An arginine sat in a loop of this site, its positive charge wedged in sequence between a glycine and a glutamate. It belonged to the mRNA interferase RelE/StbE from Burkholderiaceae, and the binder was an antibody Fv.

Target (possibly one domain): MYQIEFTRQAAQALRTMPRNIAATLRTKIDALSVDPYAPNANAKKLQGREGYRLRVGDWRVLYQLEDDRLIVLVLAIKPRGSAYQ

Starting Fv: VH: EVQLQESGPSLVKPSQTLSLTCSVTGDSVTRMKWSWIRKFPGNKLEYMGYIKRTGDTYYHPSLKSRISITRDTSKNQHYLQLSSVTTEDTATYYCANGTGSYWGEGTLVTVSA VL: DIVLTQSPATLSVTPGDSVSLSCRASQSIENALHWYQQKSHESPRLLIKYALNSLSGIPSRFSGSGSGTDFTLSINSVETEDFGMYFCQQTFAYNRTFGGGTKLEIK

Co-folded model of the target and the binder:
């Protein structure tokens, strides 16, 4: 089972959004810990760069897998309209 | 603890193929990306490429015609082959994991007639 | 290729000084900038990942800042063990690149 870690940037994003949205995002992010490689219609590999994104409503969660440490590293959390990714 | 160790010849003649092995120990290594990096005289680092756990590779464009990165998962080993070497390929060669948190000790390879 | 320009090339300081090392990217790399230390006869050591995030075991005097194109590694109160080379690396593009390095040396 993977552990979830957040970069400082991602943790800051969670702190600045409404608590109900942050709770929903956290629940969906935590679901990755069981098997981040399991099929997930909302998870895709990023194009042109390394990493993955998880779509949660109007938000994108960018993450990396550190398989050597069994870590899902959440890199950033962005509104869908704020990025072209 | 993950440990990486490079091995192979320290001297290679021009036009030959440089072949190096990276041996990996530790419990979590089967899912990692494995990279090769080299450091030239004068402290310039070059990321050469990597192989993913799926077997897919990425190579630096300047090396694409000469480089091959392969693996043997049963031996926990990853290999670098660089063909048609010249003296400009003289460098210290490192293997590392994809995130750069584990590095081998490095091995100096000199290309000289 | 994304070019990373490090400045200055050399920093000569006395232990106890605080310093800042600069890394500039030729295009935005968001937060995908990492800092390595390499002392003489050692392998590179990852200090900071994704601009701001120190690895476990890295002394608190090391900190990273910046995003986009401009990044800084700060060392508060340099210790004698800190002298050596410092490299930045980007992983935004698949063609990962390193900066040219900054040598931190004793004055």
């Amino acid at each position: 089972m993977y552990q979830i870690e957040f970069t400082r940037q991602a943790a800051q994003a969670l702190r600045t959004m409404p608590r109900n949205i942050a709770a929903t995002l956290r629940t969906k992010i935590d679901a990755l810990s069981v098997d981040p490689y399991a099929p997930n219609a909302n998870a895709k590999k990023l194009q042109g760069r390394e990493g993955y994104r998880l779509r949660v409503g109007d938000w994108r969660v960018l993450y990396q897998l550190e398989d050597d440490r069994l870590i899902v590293l959440v890199l950033a959390i962005k509104p869908r309209g704020s990025a072209y990714q | 603890e993950v440990q990486l160790q490079e091995s192979g010849p320290s001297l290679v003649k021009p036009s030959q193929t440089l072949s190096l092995t990276c041996s990996v120990t530790g419990d979590s290594v089967t899912r990692m990306k494995w990279s090769w990096i080299r450091k030239f005289p004068g402290n310039k680092l070059e990321y050469m490429g990597y192989i993913k756990r799926t077997g897919d590779t990425y190579y630096h464009p300047s090396l694409k015609s000469r480089i091959s990165i392969t693996r043997d998962t049963s031996k926990n080993q990853h290999y670098l082959q660089l063909s048609s070497v010249t003296t400009e390929d003289t460098a210290t060669y490192y293997c590392a994991n994809g995130t750069g948190s584990y590095w081998g000790e490095g091995t100096l390879v000199t290309v000289s007639a | 290729d994304i070019v990373l320009t490090q400045s200055p090339a050399t920093l000569s300081v006395t232990p106890g000084d605080s310093v800042s090392l600069s890394c500039r990217a030729s295009q935005s790399i968001e937060n995908a900038l990492h800092w390595y230390q390499q002392k003489s006869h050692e392998s590179p050591r990852l200090l900071i990942k994704y601009a701001l995030n120190s690895l476990s075991g890295i002394p608190s005097r090391f900190s990273g800042s910046g995003s986009g194109t401009d990044f800084t590694l700060s060392i508060n109160s340099v210790e004698t063990e800190d002298f050596g080379m410092y490299f930045c690396q980007q992983t935004f593009a698949y063609n990962r690149t390193f900066g040219g390095g900054t040598k931190l040396e004793i004055k």

Every structure here, and every gain, loss or tie, was a computational estimate rather than a measurement. Numbering runs sequentially along each chain. Antibody residues are marked heavy or light, and all others are the target's. Each mutant was built on and compared with the reference, the best design so far.

The first mutant was heavy Thr99Asn + light Arg96Val. The threonine had grazed target Glu66, and the arginine had formed a salt bridge with Glu50. The pair was predicted to be neutral. The bridge disappeared, but light Asn31 packed against Gln9 and light Tyr94 gained a backbone hydrogen bond with Gly48, perhaps compensating.

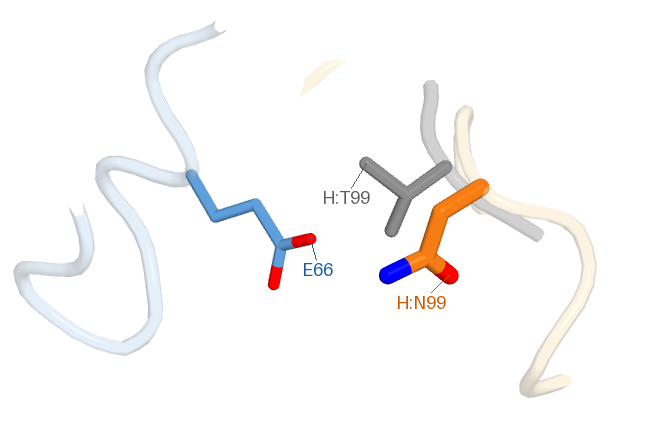
Heavy Thr99Asn near target Glu66, with the old side chain gray, the new one orange and target residues blue. In every panel, a dashed line is a polar contact in that particular model; the text counts only contacts that most of the models share.

Light Tyr50Trp + Phe92Leu changed a CDR-L2 tyrosine lying on the target's strand residues Leu73 and Leu75, and a CDR-L3 phenylalanine lying on Arg49. Predicted affinity held steady. The tryptophan lost a backbone hydrogen bond to Gln9 but covered both leucines and Thr7, while the new leucine still met Arg49. One large ring apparently could replace another.

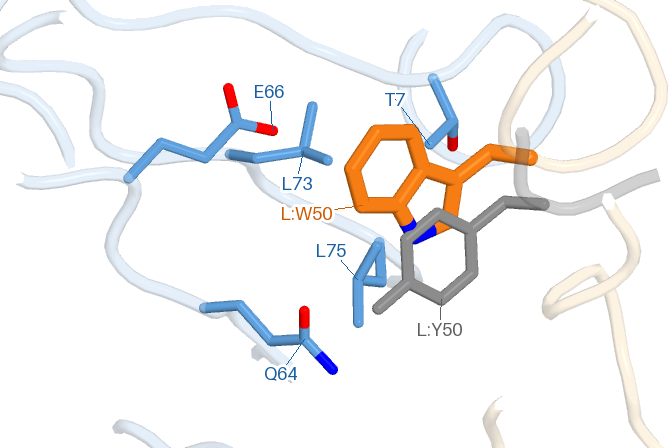
Light Tyr50Trp with target Thr7, Gln64, Glu66, Leu73 and Leu75.

Light Tyr50Lys + Tyr94Glu replaced the ring on the leucines and another resting on Arg49 and Glu50. Computed binding went down sharply, and no reliable pose emerged. Lysine probably suited the greasy patch poorly, and glutamate may have repelled Glu50.

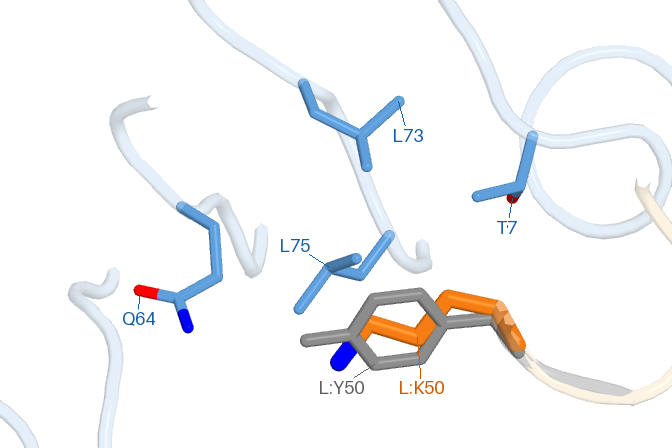
Light Tyr50Lys overlaid on the earlier pose, with target Thr7, Gln64, Leu73 and Leu75.

In heavy Tyr102Lys + light Tyr50Asn, the heavy tyrosine had no lasting target contact, while the light one covered the leucines. This was predicted to be strongly deleterious, and the Fv could not be placed confidently. A small polar amide on that hydrophobic surface was the likelier cause, though the heavy mutation could have contributed.

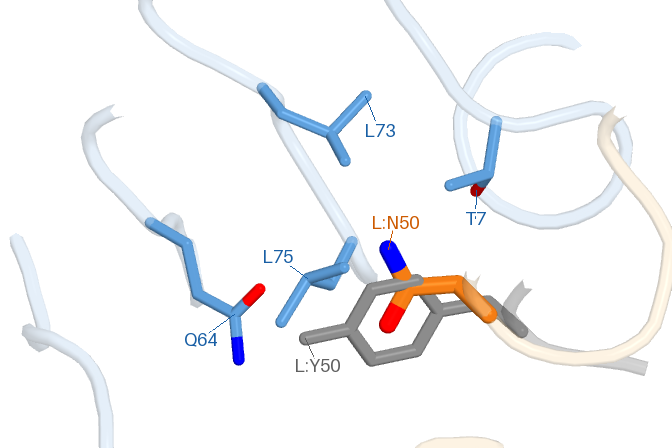
Light Tyr50Asn with target Thr7, Gln64, Leu73 and Leu75.

Light Glu30Tyr + Tyr94His altered a CDR-L1 glutamate salt-bridged to Arg49 and Lys78, plus the ring on Arg49 and Glu50. Predicted affinity fell steeply, with no dependable pose. Changing two partners of Arg49 at once may have left that loop poorly held.

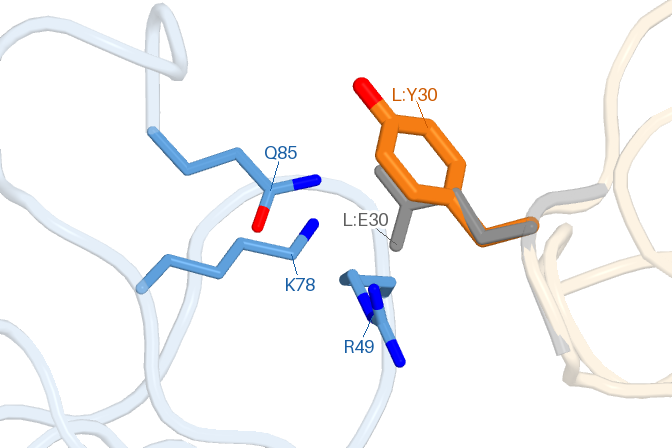
Light Glu30Tyr overlaid on the earlier pose, with target Arg49, Lys78 and Gln85.

Next came heavy Arg31Asn + Met32Lys with light Asn31Tyr + Tyr50Trp. The heavy residues had brushed Asp67 and packed on Asp68, respectively, while the light ones had hydrogen-bonded to the Leu75 backbone and covered the leucines. Computed binding went down, and the pose was uncertain. Since the tryptophan had been tolerated before, suspicion fell on the others, including a bulky ring replacing the asparagine's hydrogen bond.

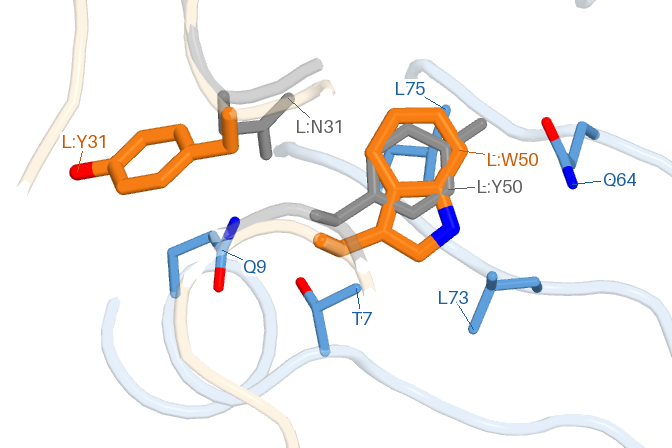
Light Tyr50Trp + Asn31Tyr with target Thr7, Gln9, Gln64, Leu73 and Leu75.

Heavy Thr30Ser + light Asn53Asp paired a position without steady contact with an asparagine that touched Thr7 and hydrogen-bonded to Gln9 and the Arg8 backbone. Predicted affinity rose, and this became the reference. The aspartate kept the backbone bond and packed against Arg8, where negative charge plausibly suited the start of a helix. Light Asn31 took over hydrogen bonding to Gln9, and heavy Arg53 gained a salt bridge with Asp67, so the benefit may have been spread out.

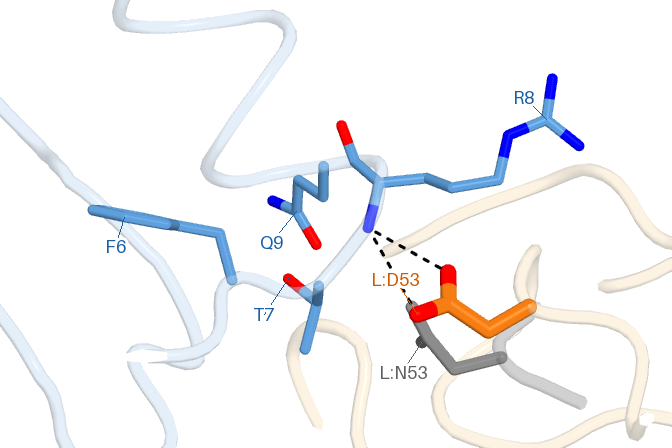
Light Asn53Asp with target Phe6, Thr7, Arg8 and Gln9.

Light Tyr50Asp + Phe92Leu changed the ring on Arg49 and the tyrosine on Thr7 and the leucines, now also hydrogen-bonded to Gln64. The combination was predicted to be severely deleterious and gave no convincing pose. Light Phe92Leu had appeared in a neutral mutant, which pointed to the cost of burying a carboxylate against leucines.

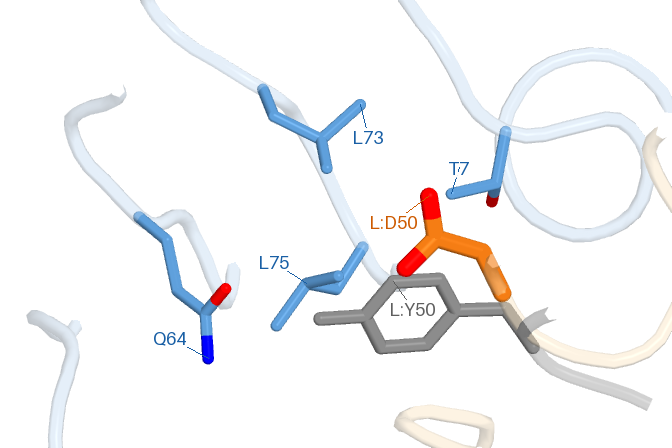
Light Tyr50Asp with target Thr7, Gln64, Leu73 and Leu75.

Light Tyr50Ser + Tyr94Trp shrank the residue over the leucines and enlarged one that lay along Gly48, Arg49 and Glu50, hydrogen-bonding to the Arg49 backbone. Computed binding went far down, without a trustworthy pose. Serine presumably left the leucines uncovered, so the tryptophan could not be judged separately.

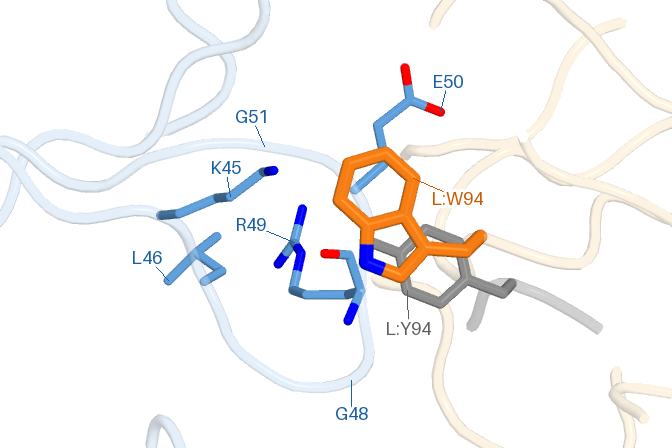
Light Tyr94Trp with target Lys45, Leu46, Gly48, Arg49, Glu50 and Gly51.

Another mutant combined heavy Met32Phe with light Glu30Leu + Ala32Leu + Phe92Asp. The methionine had rested on Asp68, the glutamate had bridged Arg49 and Lys78 and touched Tyr84, the alanine had no steady contact, and the phenylalanine had lain on Arg49. The set was predicted to be beneficial and became the reference. Light Asp92 now salt-bridged Arg49 and hydrogen-bonded to Tyr84, light Leu30 packed on Tyr84, and light Leu32 reached Leu75. Heavy Phe32 only skimmed Asp68. Moving the acid apparently kept Arg49 paired while allowing more hydrophobic packing, though no mutation was tested alone.

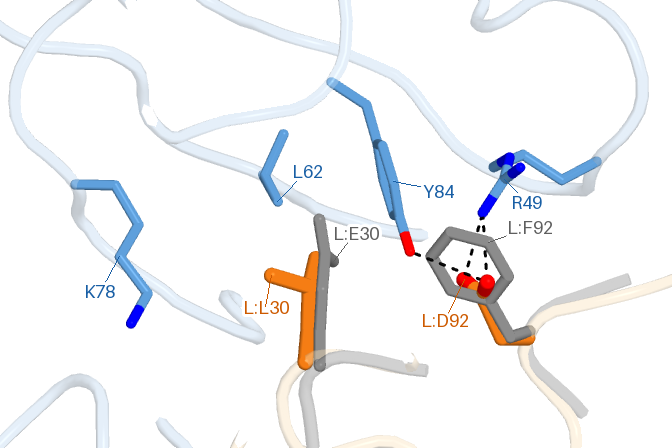
Light Glu30Leu + Phe92Asp with target Arg49, Leu62, Lys78 and Tyr84.

Heavy Arg31Lys + light Tyr94Ser involved an arginine barely reaching Asp68 and the tyrosine lining Gly48 through Glu50. Predicted affinity fell. The lysine behaved like the arginine, but the serine lost hold of the loop, and light Asp92 parted from Tyr84. The missing ring seemed the main cause.

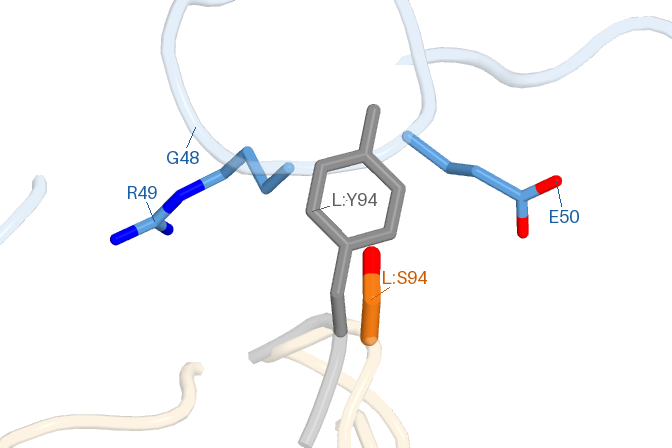
Light Tyr94Ser with target Gly48, Arg49 and Glu50.

Heavy Tyr50Gly was tried with light Tyr50His + Leu52Tyr + Asp92Tyr. In that order, the old residues had hydrogen-bonded to Glu50, covered Thr7 and the leucines, packed on Arg8 and Gln9, and held Arg49 and Tyr84. Computed binding went down greatly and the pose shifted. Glycine made no steady contact, histidine retained only Leu73, and light Tyr92 met Arg49 without a salt bridge. New heavy-chain hydrogen bonds to Asp68 apparently could not offset these losses.

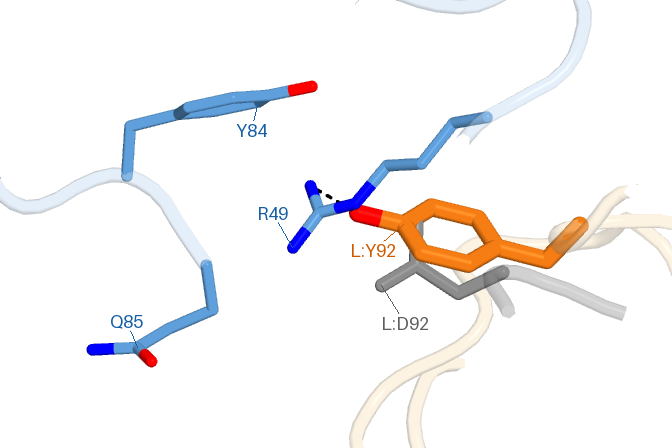
Light Asp92Tyr with target Arg49, Tyr84 and Gln85.

Heavy Ser101Arg + light Leu55Val changed CDR-H3 and CDR-L2 positions that had no persistent target contact. Computed binding went up, and the mutant was carried forward as the reference. Neither new residue engaged the target, and light Leu52 lost a backbone hydrogen bond to Arg8, so the contacts did not explain the gain.

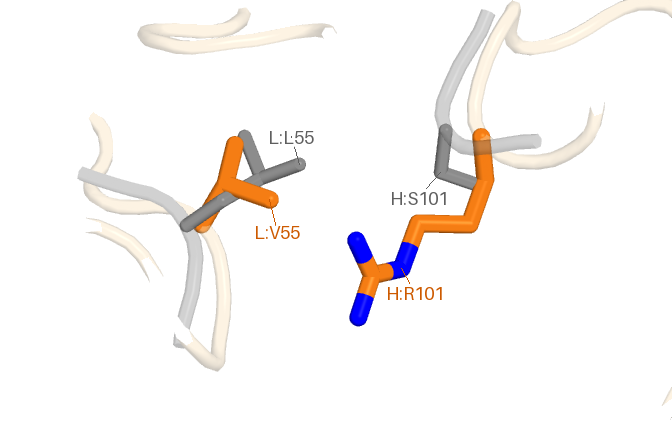
Heavy Ser101Arg + light Leu55Val, with no target residue near enough to draw.

Heavy Arg53Tyr came with light Asn31Val + Asp53Tyr + Asp92Trp. The arginine had bridged Asp67 and Asp68, the asparagine had bonded to Gln9 and the Leu75 backbone, and the aspartates had held Arg8 and Arg49, respectively. Predicted affinity fell dramatically, leaving no credible pose. Removing polar anchors all around the site probably cost too much.

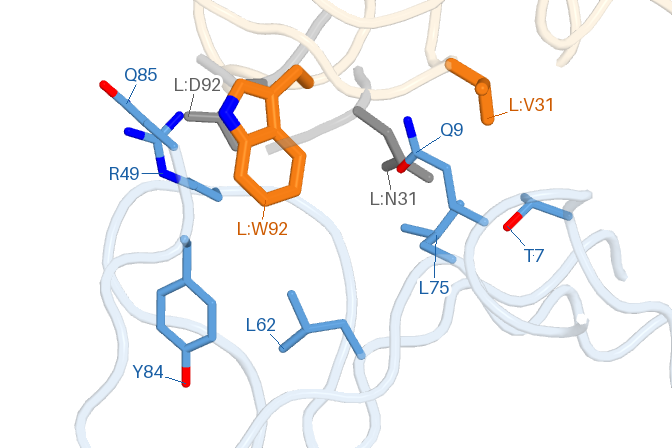
Light Asp92Trp + Asn31Val with target Thr7, Gln9, Arg49, Leu62, Leu75, Tyr84 and Gln85.

In light Ile29Gly + Leu30Ile + Leu52Tyr + Asp53Ser, the first residue had grazed Tyr84, the second had nestled among Leu62, Ala76, Lys78 and Tyr84, and the other two had lain against Arg8. The mutant was predicted to be highly deleterious, and its placement was unreliable. Glycine may have loosened CDR-L1 while the CDR-L2 mutations disturbed the helix contacts.

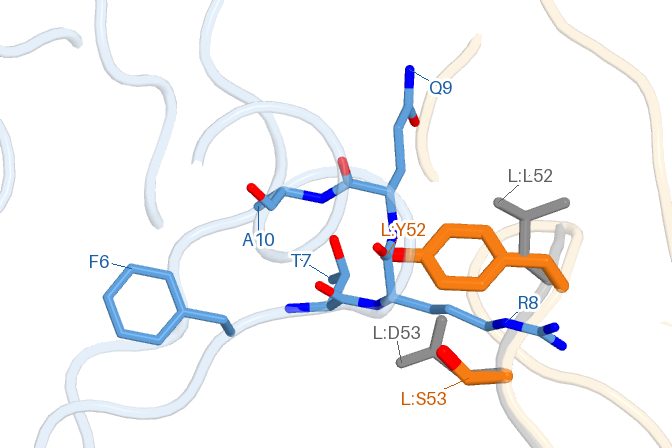
Light Leu52Tyr + Asp53Ser overlaid on the earlier pose, with target Phe6, Thr7, Arg8, Gln9 and Ala10.

Heavy Phe32Lys + light Tyr50Ser replaced a residue whose backbone now bonded to Asp68, along with the ring over the leucines. Computed binding went down a long way. The lysine packed on Asp67 and Asp68, but the serine scarcely reached Thr7 and Leu75, again suggesting a need for bulk. Heavy Lys52 and light Lys49 also ended up near the like charges of Lys45 and Arg69, respectively.

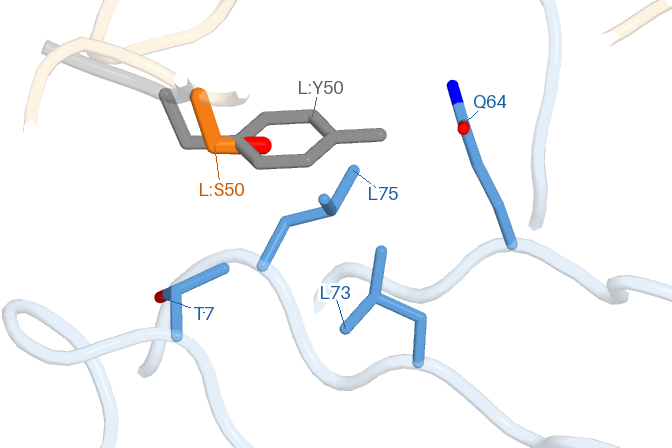
Light Tyr50Ser with target Thr7, Gln64, Leu73 and Leu75.

Light Asp92Phe + Ala93Gly restored the original ring in place of the acid holding Arg49 and Tyr84, and trimmed a neighbor without steady contact. Predicted affinity fell. The phenylalanine packed on Arg49 and made a backbone hydrogen bond to it, but the salt bridge and Tyr84 contacts vanished. With light Glu30 already gone, Arg49 probably missed an acidic partner, although glycine's flexibility may also have mattered.

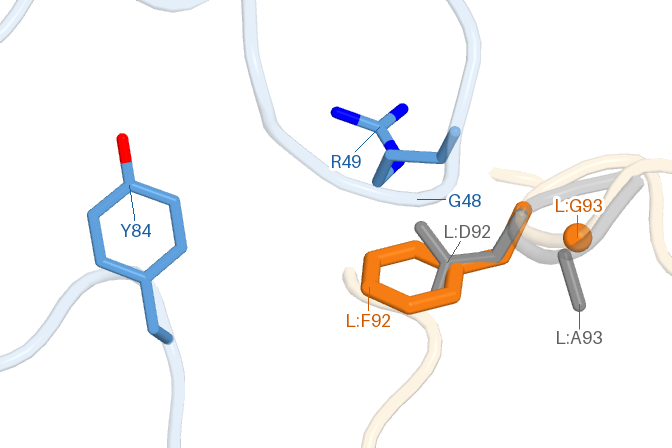
Light Asp92Phe + Ala93Gly with target Gly48, Arg49 and Tyr84.

The best design therefore carried heavy Thr30Ser + Met32Phe + Ser101Arg and light Glu30Leu + Ala32Leu + Asn53Asp + Leu55Val + Phe92Asp. Its predicted affinity was far above the starting Fv's, with moderate confidence in the modelled interface.

Final Fv: VH: EVQLQESGPSLVKPSQTLSLTCSVTGDSVSRFKWSWIRKFPGNKLEYMGYIKRTGDTYYHPSLKSRISITRDTSKNQHYLQLSSVTTEDTATYYCANGTGRYWGEGTLVTVSA VL: DIVLTQSPATLSVTPGDSVSLSCRASQSILNLLHWYQQKSHESPRLLIKYALDSVSGIPSRFSGSGSGTDFTLSINSVETEDFGMYFCQQTDAYNRTFGGGTKLEIK

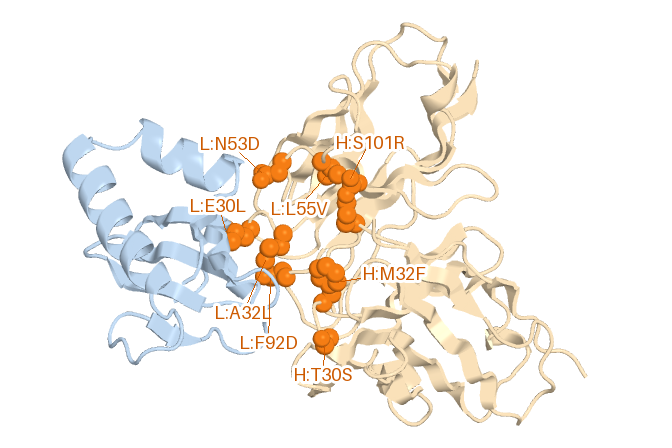
The whole final complex, with the target pale blue, the Fv pale orange and side chains differing from the start as orange spheres.

Overall, the predictions favored a large aromatic at light 50 over target Leu73 and Leu75, supported by leucines at light 30 and 32. Around the Arg49 loop they favored an acid at light 92 and tyrosine at light 94. Near the helix, the preferred design had asparagine at light 31, leucine at light 52 and aspartate at light 53. Heavy Arg53 paired with Asp67 and Asp68, while heavy Lys33, heavy Tyr50 and light Arg96 met Glu50, though that last arginine had seemed dispensable early on.

The predictions argued against small or charged residues at light 50, losing the tyrosine at light 94, and leaving Arg49 without an acid. Because mutations always came in groups, these preferences remained inferences, best supported at light 50.